# Varying a nanobody against an HNH nuclease domain-containing protein

The target is an HNH nuclease domain-containing protein from Bacteroidota.

Target sequence: MIKGKNKSFWNEEWKLLVLKNADEKYKYKISNYGRIVSFTKDSENGQLLKLISSQGYKALQYKDKNRKVLSNYIHRLVAEYFLDPPLENQNIVMHIDYNRTNNYYQNLKWGTHRERFDHWKKFKSDWFDNKKQEKPSYSKLTESQVKLLKKKLLDPNRRTRLKIIARQFGVSEMQLHRIKTGENWGHIKV

Starting nanobody, numbered sequentially rather than by an antibody scheme: EVQLVESGGGLVQPGRSLTLSCAASGFTVRGNYVGWYRQAPGKQRELVAAIKIGRIRYADSVKGRFTISRDNAKNSIYLQMNSLRPEDTALYYCALREFSSLSSLGGVKTYWGQGTQVTVSS

Co-folded model of the target and the binder:
Amino acid sequence: MIKGKNKSFWNEEWKLLVLKNADEKYKYKISNYGRIVSFTKDSENGQLLKLISSQGYKALQYKDKNRKVLSNYIHRLVAEYFLDPPLENQNIVMHIDYNRTNNYYQNLKWGTHRERFDHWKKFKSDWFDNKKQEKPSYSKLTESQVKLLKKKLLDPNRRTRLKIIARQFGVSEMQLHRIKTGENWGHIKV
Amino acid sequence: EVQLVESGGGLVQPGRSLTLSCAASGFTVRGNYVGWYRQAPGKQRELVAAIKIGRIRYADSVKGRFTISRDNAKNSIYLQMNSLRPEDTALYYCALREFSSLSSLGGVKTYWGQGTQVTVSS
Repeated sequence: MIKGKNKSFWNEEWKLLVLKNADEKYKYKISNYGRIVSFTKDSENGQLLKLISSQGYKALQYKDKNRKVLSNYIHRLVAEYFLDPPLENQNIVMHIDYNRTNNYYQNLKWGTHRERFDHWKKFKSDWFDNKKQEKPSYSKLTESQVKLLKKKLLDPNRRTRLKIIARQFGVSEMQLHRIKTGENWGHIKV
Repeated sequence: EVQLVESGGGLVQPGRSLTLSCAASGFTVRGNYVGWYRQAPGKQRELVAAIKIGRIRYADSVKGRFTISRDNAKNSIYLQMNSLRPEDTALYYCALREFSSLSSLGGVKTYWGQGTQVTVSS
């Protein structure tokens, strides 16, 4: 369990991360949120690693066995560790909400090159529709995602903090408030 | 370098069972994507079952009838096929898939075995 300023979210799961080219002395774990912790220096508490941005994606940089700097993309690692195995030709990992920095595992899916192209076309189409009608920027949420979100927000026994829910769905806490009050997506009933 | 050798195929009657085995060498099955694929004459190869880091996927047509498993100590994977049907007749391939996280769009390299024939007929 990660403690202190790096403490785990209540539903955060951690798995031993094995990087094929990394020096074996490095001990890493990856979470279903795409966080990376190293236990190399602090074997008890671990140290949350900083991630870089590369082409708009989050990546972990490390040195391989030959001291060469390598970058590993977080969305691909999260998919490998936390999603079901892909079907044949599903070798692309897609961000469902189009936000390349949201690596929560439920925002990721394996897809084909064709599915990636279709996903991009839908984004382009939705962007034009939202622009013409001045719709909220979070209109990228599907109706199914909004139904799930509303169920969580309106549950009187909810233990998950709003900040965590916002991160899970790739939205802000203000956007959550607007969804909870019905200001946005008021037509979706749960 | 990487070799996958399938065994356990054969001719069986409908409703019977078979166990397929795949021995891997030159690559470790632990933690990696390993799976079974099949190809019937005149059809495209399709996934039957796959396992990676304890997560498993089955084709809809075999759910509840087939079970994939892995023995890390023997570096082998297995496919238990129960309640076999004529439509399960195919050449069954063991596959190991190597995924790269070093590219944002990813590369995948697949190693295939030679295949083992399963024929289900009365």

All structures and binding outcomes here are computed predictions, and none has been measured.

## The three binding loops

The first design combines S to E at position 100 with L to M at position 105. The predicted verdict is a loss. Both original CDR3 residues hydrogen-bond to target R76 through their backbones, and L105 also rests against target R116. The variant cannot be placed reliably, and either mutation could be responsible. The starting nanobody remains the incumbent, our best design so far.

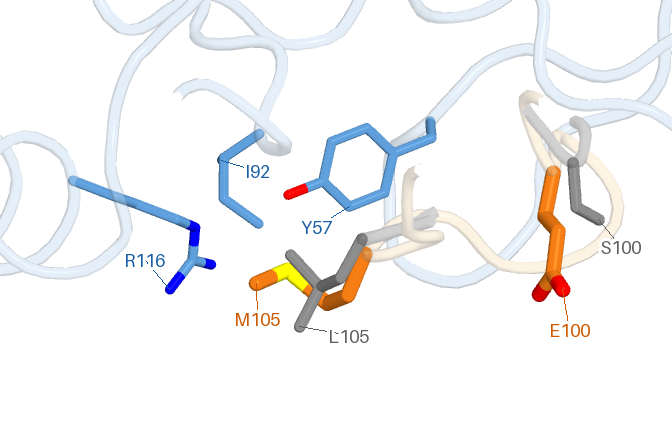
S to E at position 100 and L to M at position 105 near target Y57, I92 and R116, with old side chains gray, new ones orange and target residues blue. Throughout, dashed lines are the polar contacts of just the one model drawn; the text goes by what most predictions agree on, which may be fewer bonds.

On this prediction, Y to R at position 33 would make binding far weaker. This CDR1 tyrosine lies against target P85 and P86, whereas arginine leaves the binding geometry uncertain. A flexible, charged side chain may be a poor partner for two nonpolar proline rings.

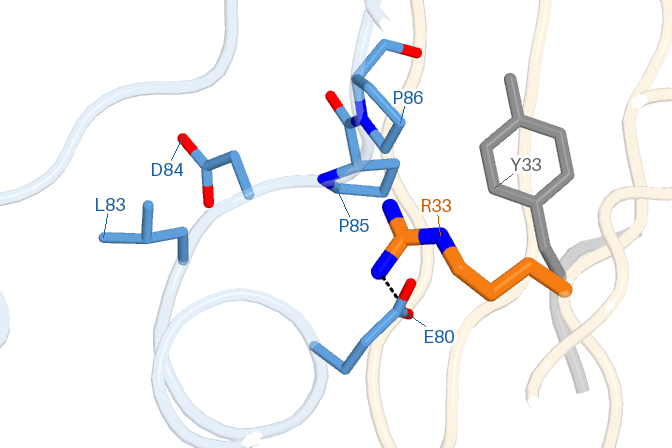
Y to R at position 33, with target E80, D84, P85 and P86.

When R to V at position 55 and L to G at position 105 enter the incumbent, predicted binding falls sharply. In CDR2, R55 forms a salt bridge with target D84 and hydrogen-bonds to the backbone of target F82 and L83. Valine's side chain can do neither, and glycine has nothing to lay against target R116. No dependable pose emerges, and the two effects cannot be separated.

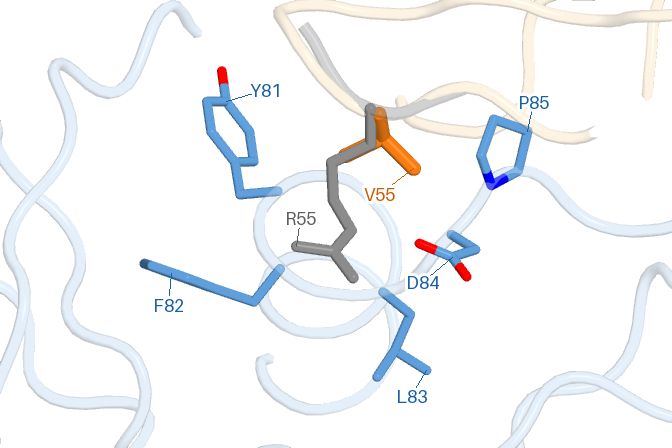
R to V at position 55, with the variant laid onto the earlier pose beside target F82, L83 and D84.

According to the model, L to M at position 102 leaves binding about the same. This CDR3 leucine only grazes target N21 and the stretch from L70 to Y73, while methionine settles against target L70. That hydrophobic contact apparently adds little alone, so the incumbent stays.

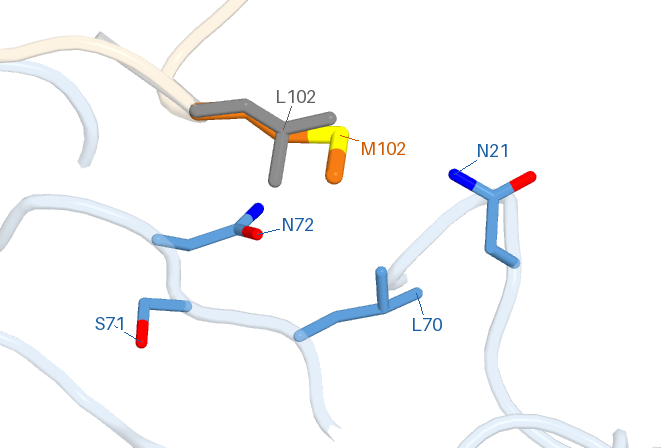
L to M at position 102, with target N21, L70, S71 and N72.

Binding is predicted to improve with F to L at position 27. Neither CDR1 residue touches the target consistently. Elsewhere, binder Y33 gains contact with target E80, and binder S104 loses a hydrogen bond to target Q55. These shifts do not clearly explain the gain, but L27 joins the incumbent.

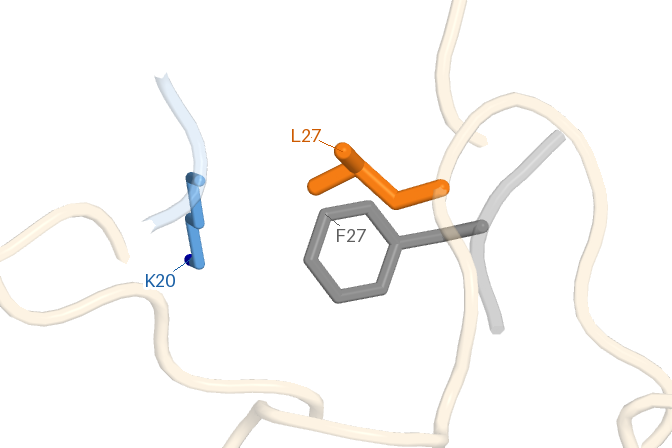
F to L at position 27, with target K20.

Predicted affinity after S to Y at position 103 is much lower. This CDR3 serine just brushes target Y73 and R76, and the tyrosine variant has no reliable placement. A bulky ring may not fit the shape the loop adopts here.

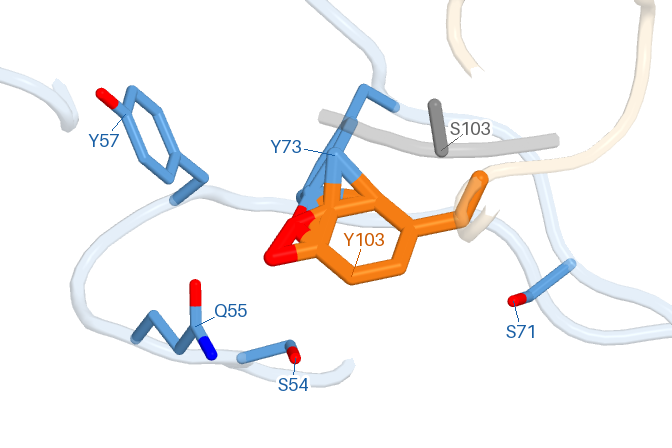
S to Y at position 103, with target Q55, Y57 and Y73.

For R to F at position 57, the computed verdict is a loss. The CDR2 arginine hydrogen-bonds to the backbone of target P85 and lies against P85 and L87. Phenylalanine contacts target D84 and P85, but its ring cannot donate that bond. This may explain the drop, though several other contacts also rearrange. The incumbent keeps R57.

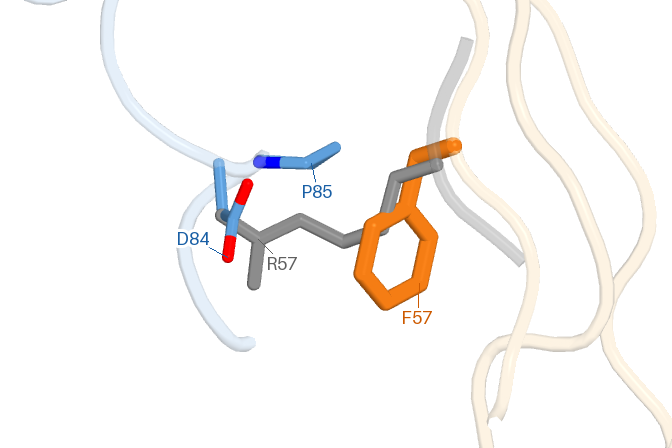
R to F at position 57, with the old binder laid onto the new pose beside target D84 and P85.

## CDR3 and the target's proline pair

On this prediction, L to M at position 102 together with S to I at position 104 would strengthen binding. Binder M102 again meets target L70. Binder I104 keeps serine's backbone hydrogen bond to target H75 and its contacts with target Y57 and Y73, while adding packing against target Q55. Since M102 alone is neutral in the earlier design, the likelier contributor is isoleucine, which offers the two tyrosines more nonpolar surface. Both mutations carry forward.

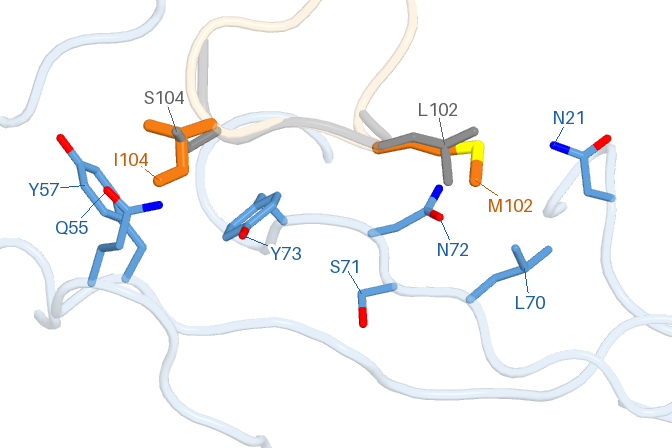
L to M at position 102 and S to I at position 104, with target Q55, Y57, L70 and Y73.

When S to T at position 101 and L to W at position 105 are introduced, modelled binding weakens greatly. Binder T101 keeps serine's hydrogen bonds to target N72 and Y73 and adds contact with R76. Binder W105 still meets target R76 and R116 but loses leucine's contact with I92. The extra bulk may strain the loop, though neither mutation can be singled out. Both are dropped.

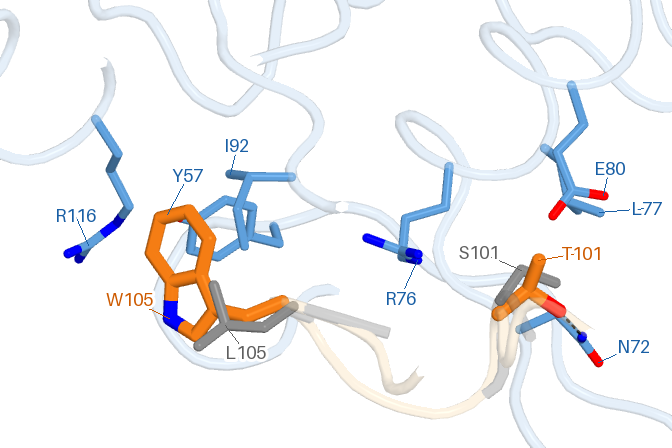
S to T at position 101 and L to W at position 105, with target N72, R76, I92 and R116.

According to the model, Y to Q at position 33 increases binding, giving a new incumbent. Glutamine stays against target P85 but gives up tyrosine's packing and hydrogen bond with target P86. Binder Y37 also loses contact with target E88. A slimmer, neutral side chain may sit more comfortably here, although the contacts alone do not explain the gain.

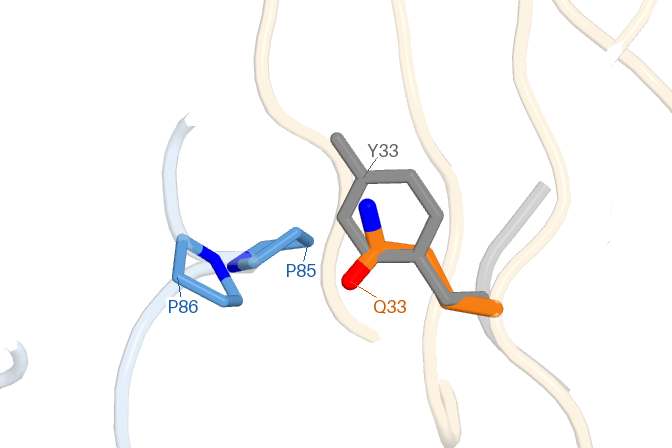
Y to Q at position 33, with target P85 and P86.

Binding is predicted to suffer with S to G at position 101. The backbone hydrogen bond to target Y73 survives, but serine's bond to target N72 and its packing against N72 and L77 disappear. Binder K52 also loses its salt bridge with target E80. The small hydroxyl side chain seems to help anchor the loop, and it stays.

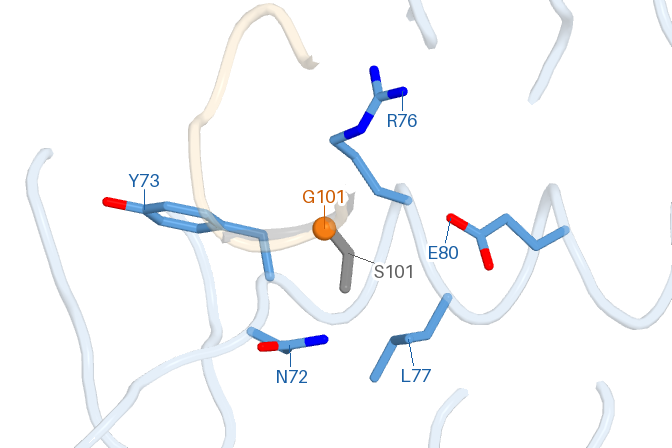
S to G at position 101, with target N72, Y73 and L77.

Predicted affinity after S to D at position 101 and V to Y at position 108 is greatly reduced. Aspartate holds none of serine's contacts with target N72, Y73 and L77. Binder Y108 keeps valine's contact with target N91, reaches target W110 and hydrogen-bonds to target E80. Losing the serine anchor would fit the glycine result, but this pair does not isolate the cause.

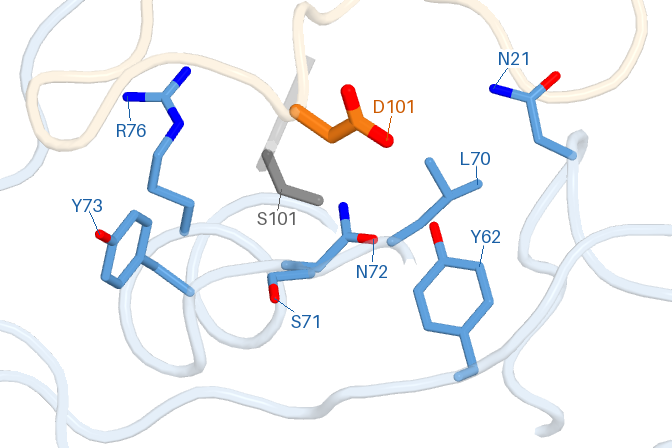
S to D at position 101, with target N72, Y73 and R76.

For M to I at position 102, the modelled verdict is a loss. Methionine rests on target L70, while isoleucine only skims target S71, N72 and Y73. The salt bridge from binder K52 to target E80 also goes. Because leucine matches methionine without firm L70 contact, the trouble may be isoleucine's branching next to the backbone. M102 stays.

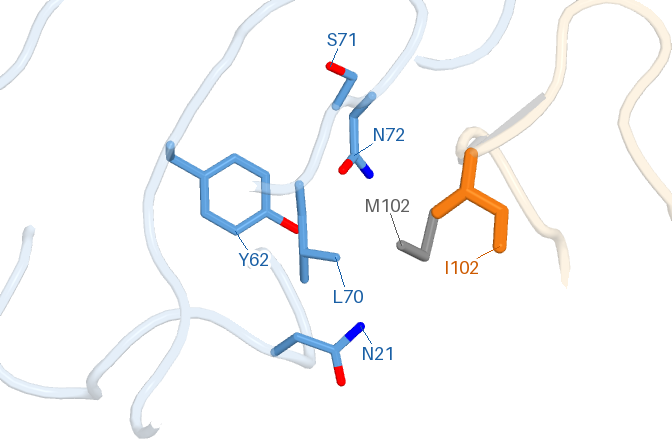
M to I at position 102, with target L70, S71 and N72.

## Around target P85, Y81 and K20

On this prediction, I to L at position 51 would make little difference to binding. Both CDR2 residues only graze target P85, which may explain why the swap is tolerated, even though binder R57 loses contact with target L87. The incumbent stands.

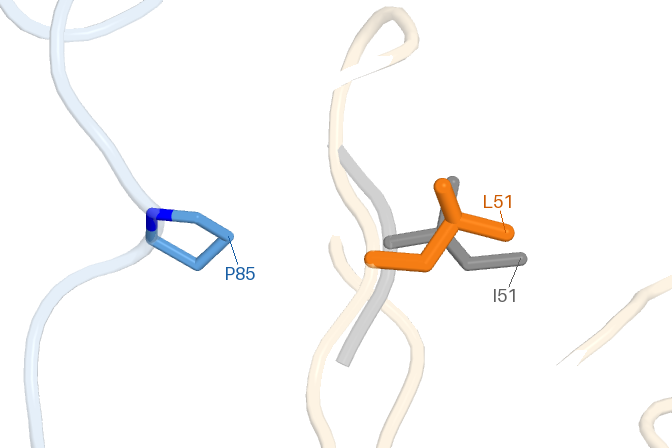
I to L at position 51, with target P85.

When Q to F at position 33 enters the incumbent, predicted binding weakens. The ring covers target P86 as well as P85, but binder R45 loses its salt bridge with target E88, and binder R97 loses its hold on that residue too. As with tyrosine, covering both prolines seems not to pay off, so Q33 remains.

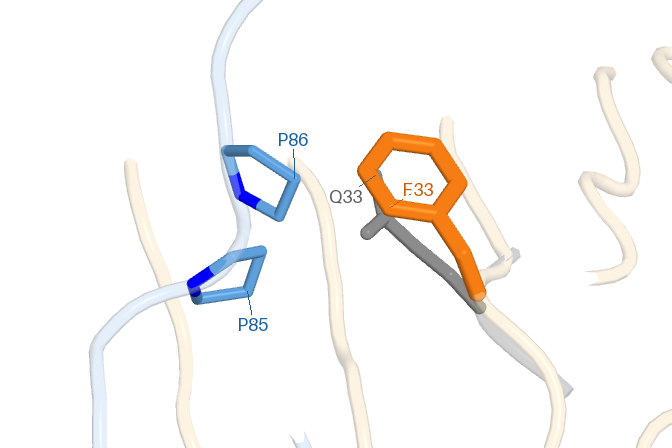
Q to F at position 33, with target P85 and P86.

According to the model, I to N at position 53 leaves binding essentially unaffected. Asparagine preserves this CDR2 position's contact with target Y81 and adds hydrogen bonds to target K15 and the backbone of E80. The cost of taking polar groups out of water may offset those bonds. The incumbent keeps I53.

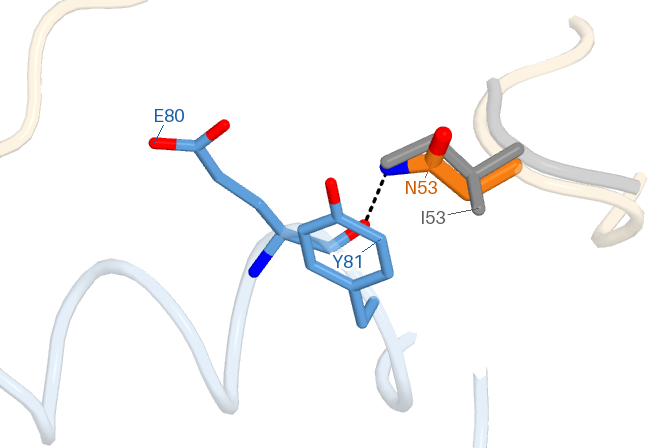
I to N at position 53, with target E80 and Y81.

Predicted binding is preserved with E to L at position 98. This CDR3 glutamate forms a salt bridge with target K20, which leucine hardly reaches. The bridge apparently contributes little, perhaps because water competes for both charges. The mutation is not carried forward.

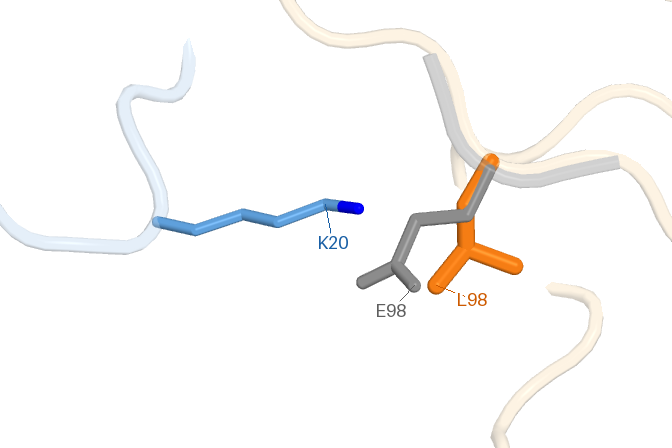
E to L at position 98, with target K20.

## The whole interface

The best design carries F to L at position 27, Y to Q at position 33, L to M at position 102 and S to I at position 104. It is predicted to bind far better than the start, with a confidently modelled interface.

Its sequence: EVQLVESGGGLVQPGRSLTLSCAASGLTVRGNQVGWYRQAPGKQRELVAAIKIGRIRYADSVKGRFTISRDNAKNSIYLQMNSLRPEDTALYYCALREFSSMSILGGVKTYWGQGTQVTVSS

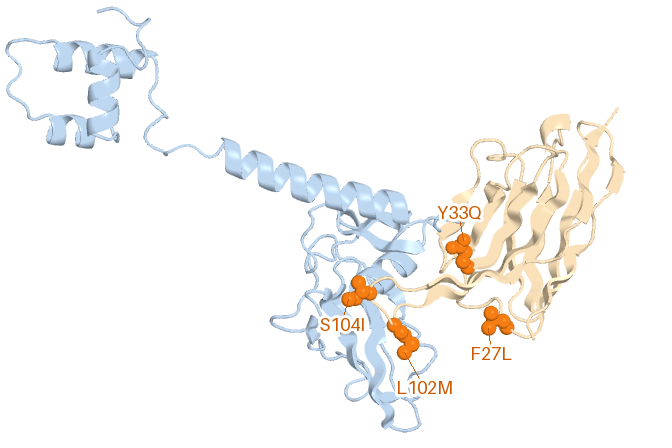
The final complex, with the target pale blue, the binder pale orange and side chains that differ from the start as orange spheres.

In CDR3, the predictions favor serine at 101 to hydrogen-bond with target N72 and, probably, hydrophobic isoleucine at 104 against target Y57 and Y73. They prefer methionine or leucine to isoleucine at 102, and small serine to tyrosine at 103. Keeping binder S100, L105 and V108 is prudent, although each is changed only in paired mutations.

Along the target's stretch from D84 to E88, the predictions favor neutral glutamine at binder position 33 over an aromatic ring or arginine. They also favor arginine at 57, bonding to the target backbone, and probably at 55, opposite target D84. Leucine is preferred at 27 despite having no steady contact, while 51, 53 and 98 tolerate the swaps tried. Avoid adding bulk just to gain contacts: every design that introduces an aromatic ring is predicted to bind less well.